# Reading a minibinder's interface with a DUF2867 protein

The starting design is a 77-residue minibinder with two helices facing its target, a DUF2867 domain-containing protein from Alphaproteobacteria. All structures and binding outcomes here are computed predictions, not measurements.

Target sequence: MTVKETDLPSDSGLHALYRPGDFLDCYSVVLSPPDPPLAEILQYLLIEMPGWARMLMRIRDGIVRVFGIRTSQDFPQDNRFRRVLTVGDHVGFMKVRAISETEIILGQDDRHLDFRVTIYREPGTGGQVSLATLVHRHNWFGRLYLALIMPFHILIVKSRLAATARHFGRND

Starting binder: SEFEKKLLMMLEIMQPGVEEMGKELLEDLEEVEEELEEDPGDEDLKEAYEDALENVNEYKKAAKHNQQLIIYLKKNQ

Structure prediction before any mutation:
Amino acid sequence: MTVKETDLPSDSGLHALYRPGDFLDCYSVVLSPPDPPLAEILQYLLIEMPGWARMLMRIRDGIVRVFGIRTSQDFPQDNRFRRVLTVGDHVGFMKVRAISETEIILGQDDRHLDFRVTIYREPGTGGQVSLATLVHRHNWFGRLYLALIMPFHILIVKSRLAATARHFGRND
Amino acid sequence: SEFEKKLLMMLEIMQPGVEEMGKELLEDLEEVEEELEEDPGDEDLKEAYEDALENVNEYKKAAKHNQQLIIYLKKNQ
Repeated sequence: MTVKETDLPSDSGLHALYRPGDFLDCYSVVLSPPDPPLAEILQYLLIEMPGWARMLMRIRDGIVRVFGIRTSQDFPQDNRFRRVLTVGDHVGFMKVRAISETEIILGQDDRHLDFRVTIYREPGTGGQVSLATLVHRHNWFGRLYLALIMPFHILIVKSRLAATARHFGRND
Repeated sequence: SEFEKKLLMMLEIMQPGVEEMGKELLEDLEEVEEELEEDPGDEDLKEAYEDALENVNEYKKAAKHNQQLIIYLKKNQ
């Protein structure tokens, strides 16, 4: 169950959101059968990893304060597990923006960065799950911030996808 | 320079989060080690162990580079 960097699946909704110059990555892992519902995978990634989410929030908030920018964006957090997700729901600090049979897209906007995250699984692909991140950087601050966190973002994504594959492979 | 001062401030604010990430990566490695000890012949667990170990090693390299940069920038203040 090795996490690999892959291309964004061709029918992902992130393609319509992509603008030249945006950051985009995609990491994939194969889950052992049976495949859990996509909403369960997503919620495990975002809710069952409070240390990961807490660390990202501390880094983001701290850097924003250094540059004299008010952290006036109050992202509601909802850590309740839900069997059914709908557009507009929150998973952790992210808002569900689109749901289809193959993917769930989440994201938030702020003055420095707009970001979208998708979790994608096409039925019949042998259980491959992809996690992709799209970031539109508004200014130099957003570019510097992303550059500084990039090595750590990669490590967290790879680690959490691998842990997710172990979790659902053992619990199903 | 003003750029270097801002970079140093960003790096220093990141350090507690970077340290938290390191703890979580080490915990993941330890968890996989325990699972592998319970089932040493599992090829998926062997691969998971190697991946977790690589993640810890890559973390250590990234964290060391950040620390070296902080030291350099402080000396040039």

Binder helix 1 makes most of the contacts, laying Met10, Met14 and Met21 along a hydrophobic target surface that includes Leu148, Ile149 and Phe152. Helix 2 also leans against target Phe152. Each candidate carries substitutions in the binder and is compared with the current lead, initially this design.

## The middle of helix 1

Binder Pro16 only grazes target Arg58. Is the p.Pro16Ala candidate predicted to be a stronger binder?

Result: No, much weaker. Its position on the target becomes uncertain. Contacts do not explain this, though proline may bend the helix in a way the fit requires.

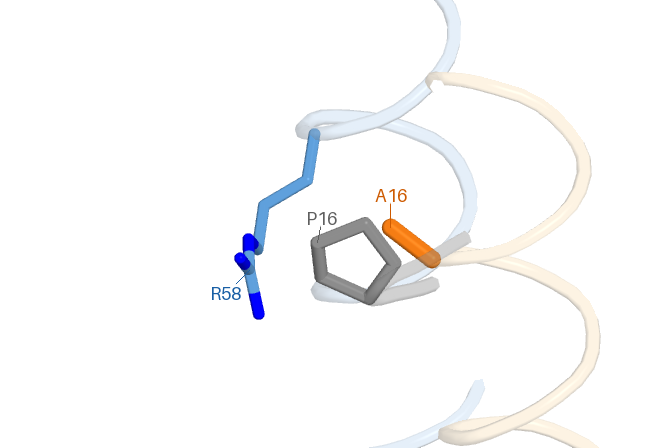
p.Pro16Ala near target Arg58, overlaid on the earlier design's pose, with the old side chain gray, the new one orange and target residues blue. Throughout, dashed lines are the polar contacts of just the one model drawn; the text counts only contacts that most of the models share.

Binder Leu25 lightly brushes target Leu155 and Ser159. Claim: the p.Leu25Val candidate and the current lead are predicted to bind about equally. True or false?

Result: False; the candidate is expected to bind worse. Val25 keeps no consistent hold on the target, probably because it is too short.

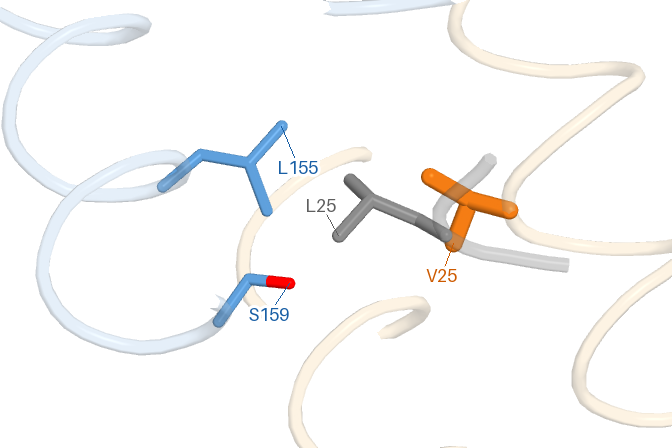
p.Leu25Val with target Leu155 and Ser159.

Binder Met14 rests against target Leu148 and Ile149. Does p.Met14Val outperform the current lead in predicted binding?

Result: Yes, and it becomes the current lead. Val14 meets target Tyr145 and Ile149, while binder Leu25 settles against target Leu155. A compact hydrophobic side chain may let the helix sit closer.

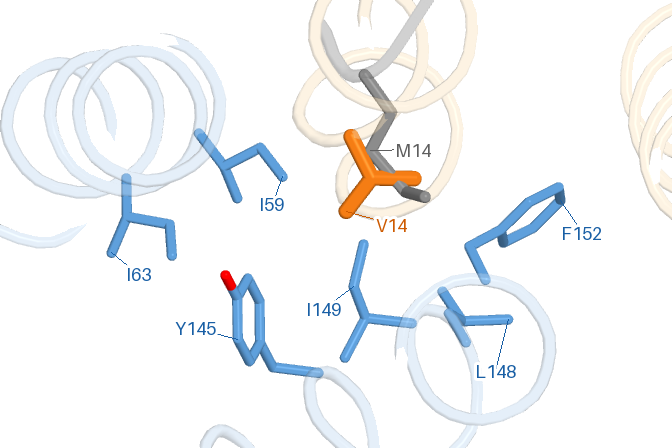
p.Met14Val among target residues including Tyr145, Leu148 and Ile149.

Binder Ile13 lies against target Gly62 and Val66, and binder Leu25 against target Leu155 and Ile156. Sort p.Ile13Glu with p.Leu25Met into a predicted bin: stronger binder, weaker binder, or no change.

Result: Weaker binder, by a wide margin. No reliable placement emerges. A charge beside hydrophobic Val66 is a plausible cause, but the two substitutions cannot be separated.

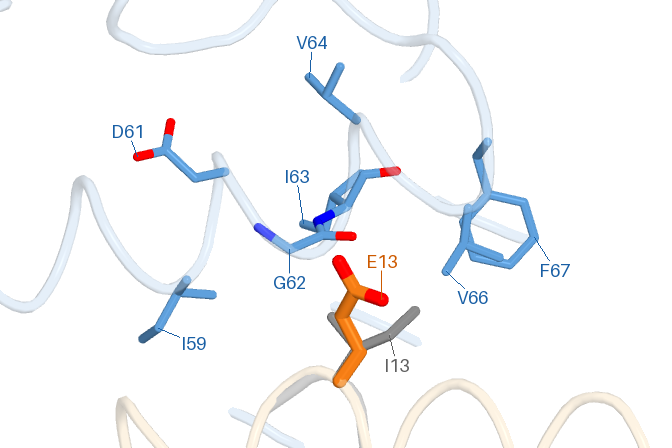
p.Ile13Glu near target Gly62, Ile63 and Val66, overlaid on the earlier design's pose.

## Helix 2 and the flanks of helix 1

Binder Glu24 touches target Pro50 and Ile156, and binder Ala62 touches target Phe152. Predicted gain, loss or no change from p.Glu24Phe with p.Ala62Lys?

Result: Gain, and both substitutions enter the current lead. Phe24 contacts target Met49, Ile156 and Arg160, while Lys62 spans target Pro151 and Phe152. Binder Asp28 gains a hydrogen bond to target Ser159, though binder Glu35 loses a contact with target Arg170. The ring and lysine's long hydrocarbon stem may each cover nonpolar surface, but neither can be credited alone.

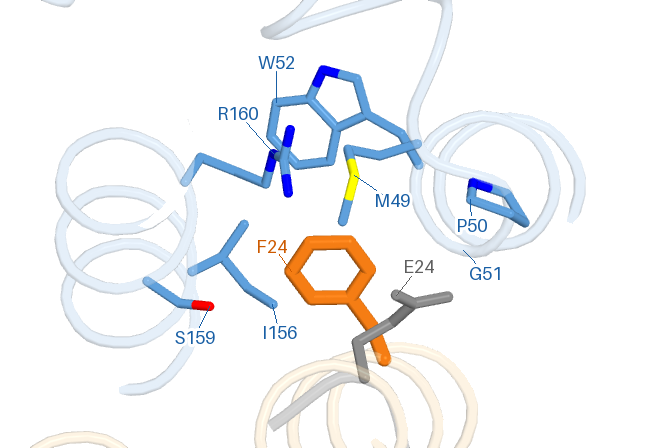
p.Glu24Phe among target residues including Met49, Pro50, Ile156 and Arg160.

Binder Lys23 has no lasting contact with the target. Is the p.Lys23His candidate predicted to be a stronger binder?

Result: No, it is expected to bind about as well, so Lys23 stays. His23 is equally unengaged, which probably explains the tolerance.

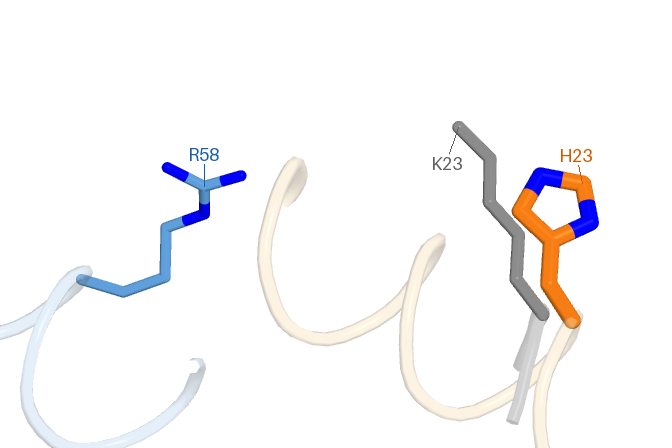
p.Lys23His with target Arg58.

Binder Leu45 skims target Arg166 and Arg170, while binder Lys62 covers target Pro151 and Phe152. Claim: the candidate with p.Leu45Tyr and p.Lys62Ser matches the current lead in predicted binding. True or false?

Result: False; it is modelled to bind worse. Tyr45 hydrogen-bonds to Arg170 and binder Met9 reaches target Phe67, but Ser62 retains only Phe152. Uncovering Pro151 may outweigh these additions, although either substitution could be responsible.

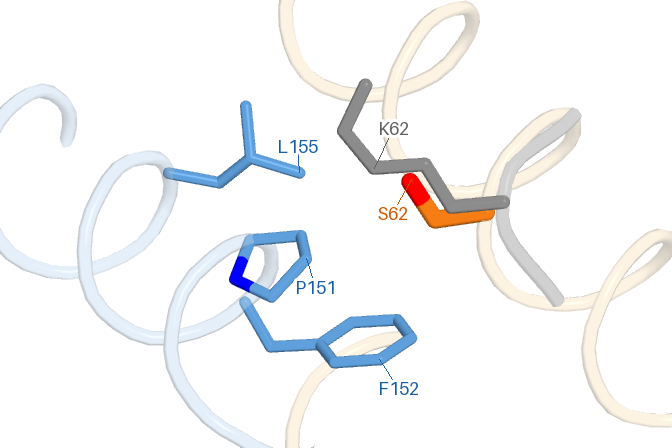
p.Lys62Ser with target Pro151, Phe152 and Leu155.

## The N-terminal turns and their neighbours

In the current lead, binder Ile13 nestles against target Val66 and Phe141. Does p.Ile13Ser outperform the lead in predicted binding?

Result: No, it underperforms badly. Ser13 only brushes target Arg58 and Gly62. Binder Lys6 loses target Trp140 and binder Glu20 loses its packing against Arg58, although binder Glu47 gains a hydrogen bond to target Thr2. Together with the earlier glutamate candidate, this suggests position 13 needs hydrophobic bulk.

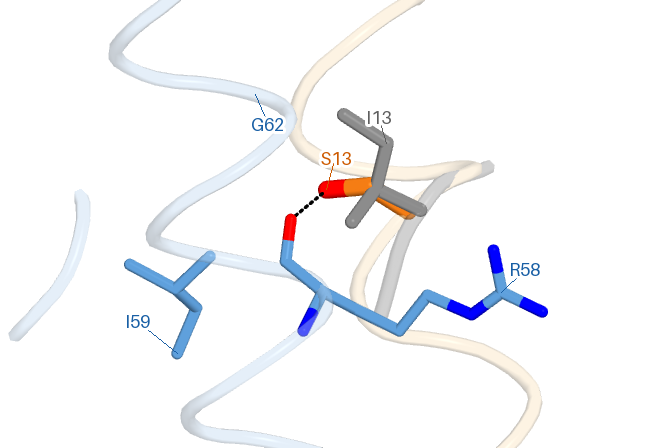
p.Ile13Ser near target Arg58, Ile59 and Gly62, with the old binder overlaid on the new pose.

Binder Lys6 leans on target Trp140, and binder Leu7 on target Leu148. Where does p.Lys6Leu with p.Leu7Ile belong: predicted stronger binder, weaker binder, or no change?

Result: Weaker binder, and greatly so. Leu6 touches target Trp140, Phe141 and Leu144, but Ile7 leaves Leu148 and merely grazes Leu144. Losing Leu148 may contribute; the broader contact at position 6 does not rescue the pair.

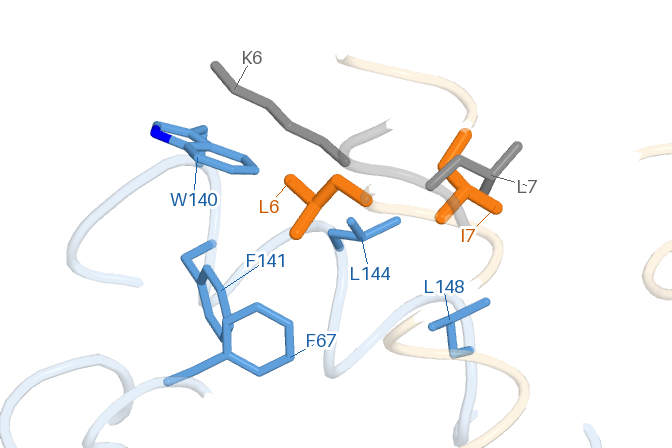
p.Lys6Leu and p.Leu7Ile with target residues including Trp140, Phe141, Leu144 and Leu148.

Binder Val14 sits against target Tyr145 and Ile149. Predicted gain, loss or no change from the reversion p.Val14Met?

Result: A large loss. Met14 returns to target Leu148 and Ile149, giving up Tyr145. Contacts appear elsewhere, including binder Lys6 with target Phe67 and binder Val32 with target Arg166, which suggests the longer side chain shifts how the binder sits.

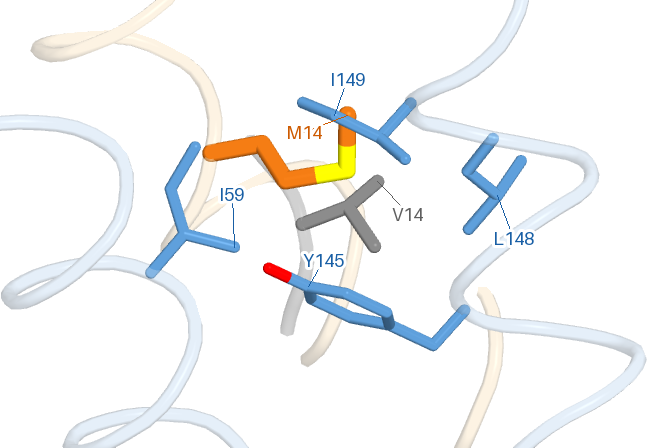
p.Val14Met with target Ile59, Tyr145, Leu148 and Ile149.

Binder Leu7 contacts target Leu148, and binder Lys62 contacts target Pro151 and Phe152. Is the candidate with p.Leu7Gly and p.Lys62Glu predicted to be a stronger binder?

Result: No, far weaker. Glu62 keeps both partners, whereas Gly7 makes only faint contact with target Leu144. Glycine removes a hydrophobic side chain and tends to loosen helices, but the charge reversal at position 62 could also matter.

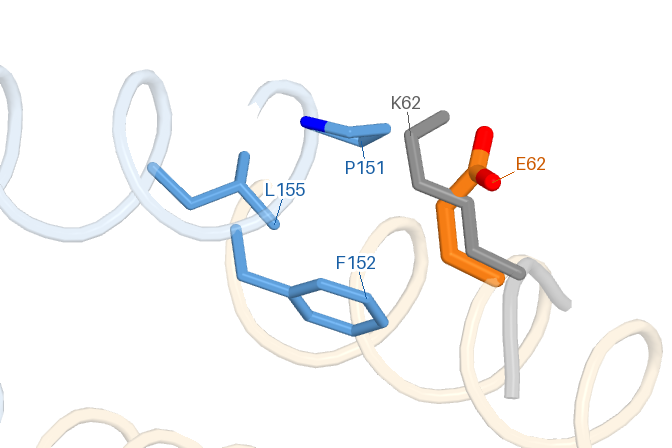
p.Lys62Glu with target Pro151, Phe152 and Leu155.

## The arginine rim and the hydrophobic ridge

Binder Glu35 forms salt bridges with target Arg166 and Arg170. Claim: the p.Glu35Gln candidate and the current lead are predicted to bind about equally. True or false?

Result: True, about equally, and Glu35 is kept. Gln35 still rests against Arg170, and binder Met9 picks up target Phe67. The salt bridges seem to add little, perhaps because water competes for charges at the rim.

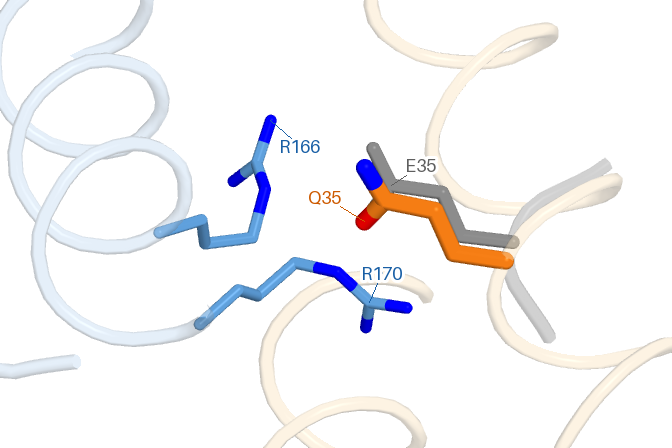
p.Glu35Gln with target Arg166 and Arg170.

Binder Lys62 lies across target Pro151 and Phe152. Does p.Lys62Phe outperform the current lead in predicted binding?

Result: No, it falls far short. The binder no longer has a dependable modelled position. A rigid ring may be too bulky for a space that accommodates flexible lysine.

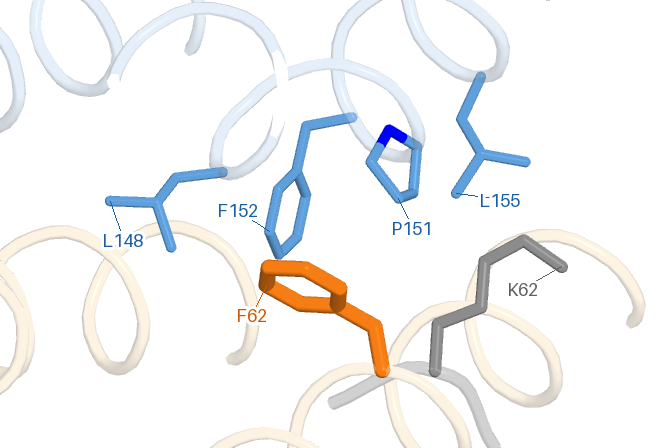
p.Lys62Phe with target Leu148, Pro151, Phe152 and Leu155.

Binder Asp28 hydrogen-bonds to target Ser159 and pairs with target Arg166, while binder Glu35 pairs with target Arg166 and Arg170. Sort p.Asp28Met with p.Glu35Asp: predicted stronger binder, weaker binder, or no change?

Result: A much weaker binder. Met28 only skims target Ser159, Arg160 and Ala163, and the shorter Asp35 scarcely reaches Arg170. Since glutamine at position 35 was tolerated, losing Asp28's polar bonds is the likelier cause, though it is not tested alone.

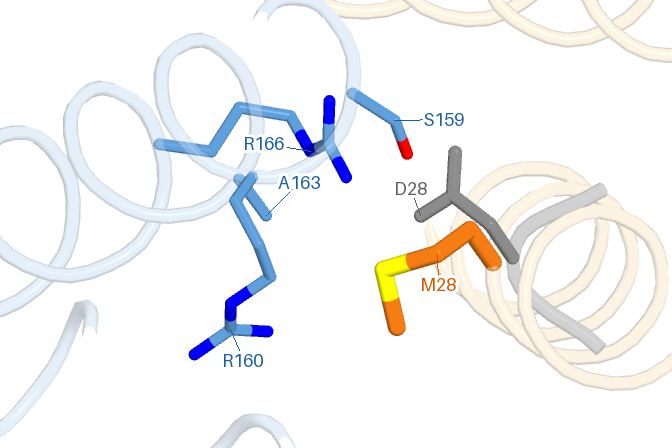
p.Asp28Met with target Ser159, Arg160, Ala163 and Arg166.

Binder Leu7 rests on target Leu148. Predicted gain, loss or no change from p.Leu7Ile by itself?

Result: Loss. Ile7 again leaves Leu148 and just brushes target Leu144, probably because branching near the backbone changes its reach. The drop is smaller than with p.Lys6Leu included, suggesting that substitution carries its own cost.

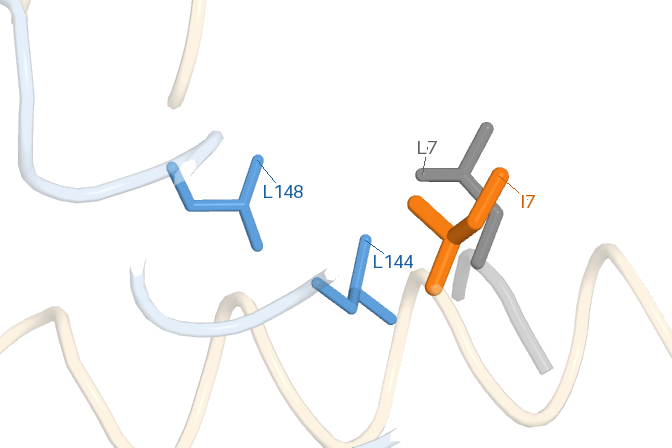
p.Leu7Ile with target Leu144 and Leu148.

## What this target wants

The best design overall carries p.Met14Val, p.Glu24Phe and p.Ala62Lys. It is predicted to bind far better than the starting design, with a confidently modelled interface.

Final binder: SEFEKKLLMMLEIVQPGVEEMGKFLLEDLEEVEEELEEDPGDEDLKEAYEDALENVNEYKKKAKHNQQLIIYLKKNQ

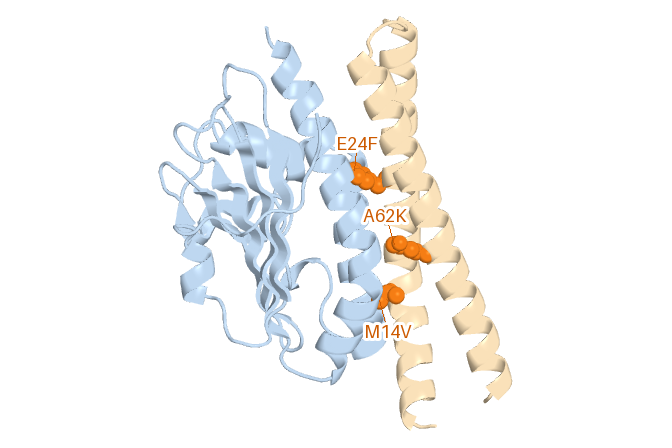
The final complex, with the target pale blue, the binder pale orange and side chains that differ from the start as orange spheres.

The predictions favor a well-fitted hydrophobic stripe along binder helix 1: leucine at 7 for target Leu148, isoleucine at 13 for target Val66 and Phe141, compact valine at 14 for target Tyr145 and Ile149, and leucine at 25 for target Leu155 and Ile156. Binder Met10, Val18, Met21 and Tyr59 also line this surface but are never varied, nor is Glu20, which pairs with target Arg54 and Arg58.

Around that stripe, the predictions favor binder Phe24 together with flexible Lys62, and retaining Pro16, Lys6 and probably Asp28, the partner of target Ser159 and Arg166. Binder position 23 tolerates histidine, and position 35 tolerates glutamine.

They argue against polar residues at binder position 13, methionine at 14, alanine at 16, isoleucine at 7, valine at 25 and phenylalanine at 62. Added hydrophobicity or extra contacts alone are a poor guide, because side-chain shape and reach appear to matter more.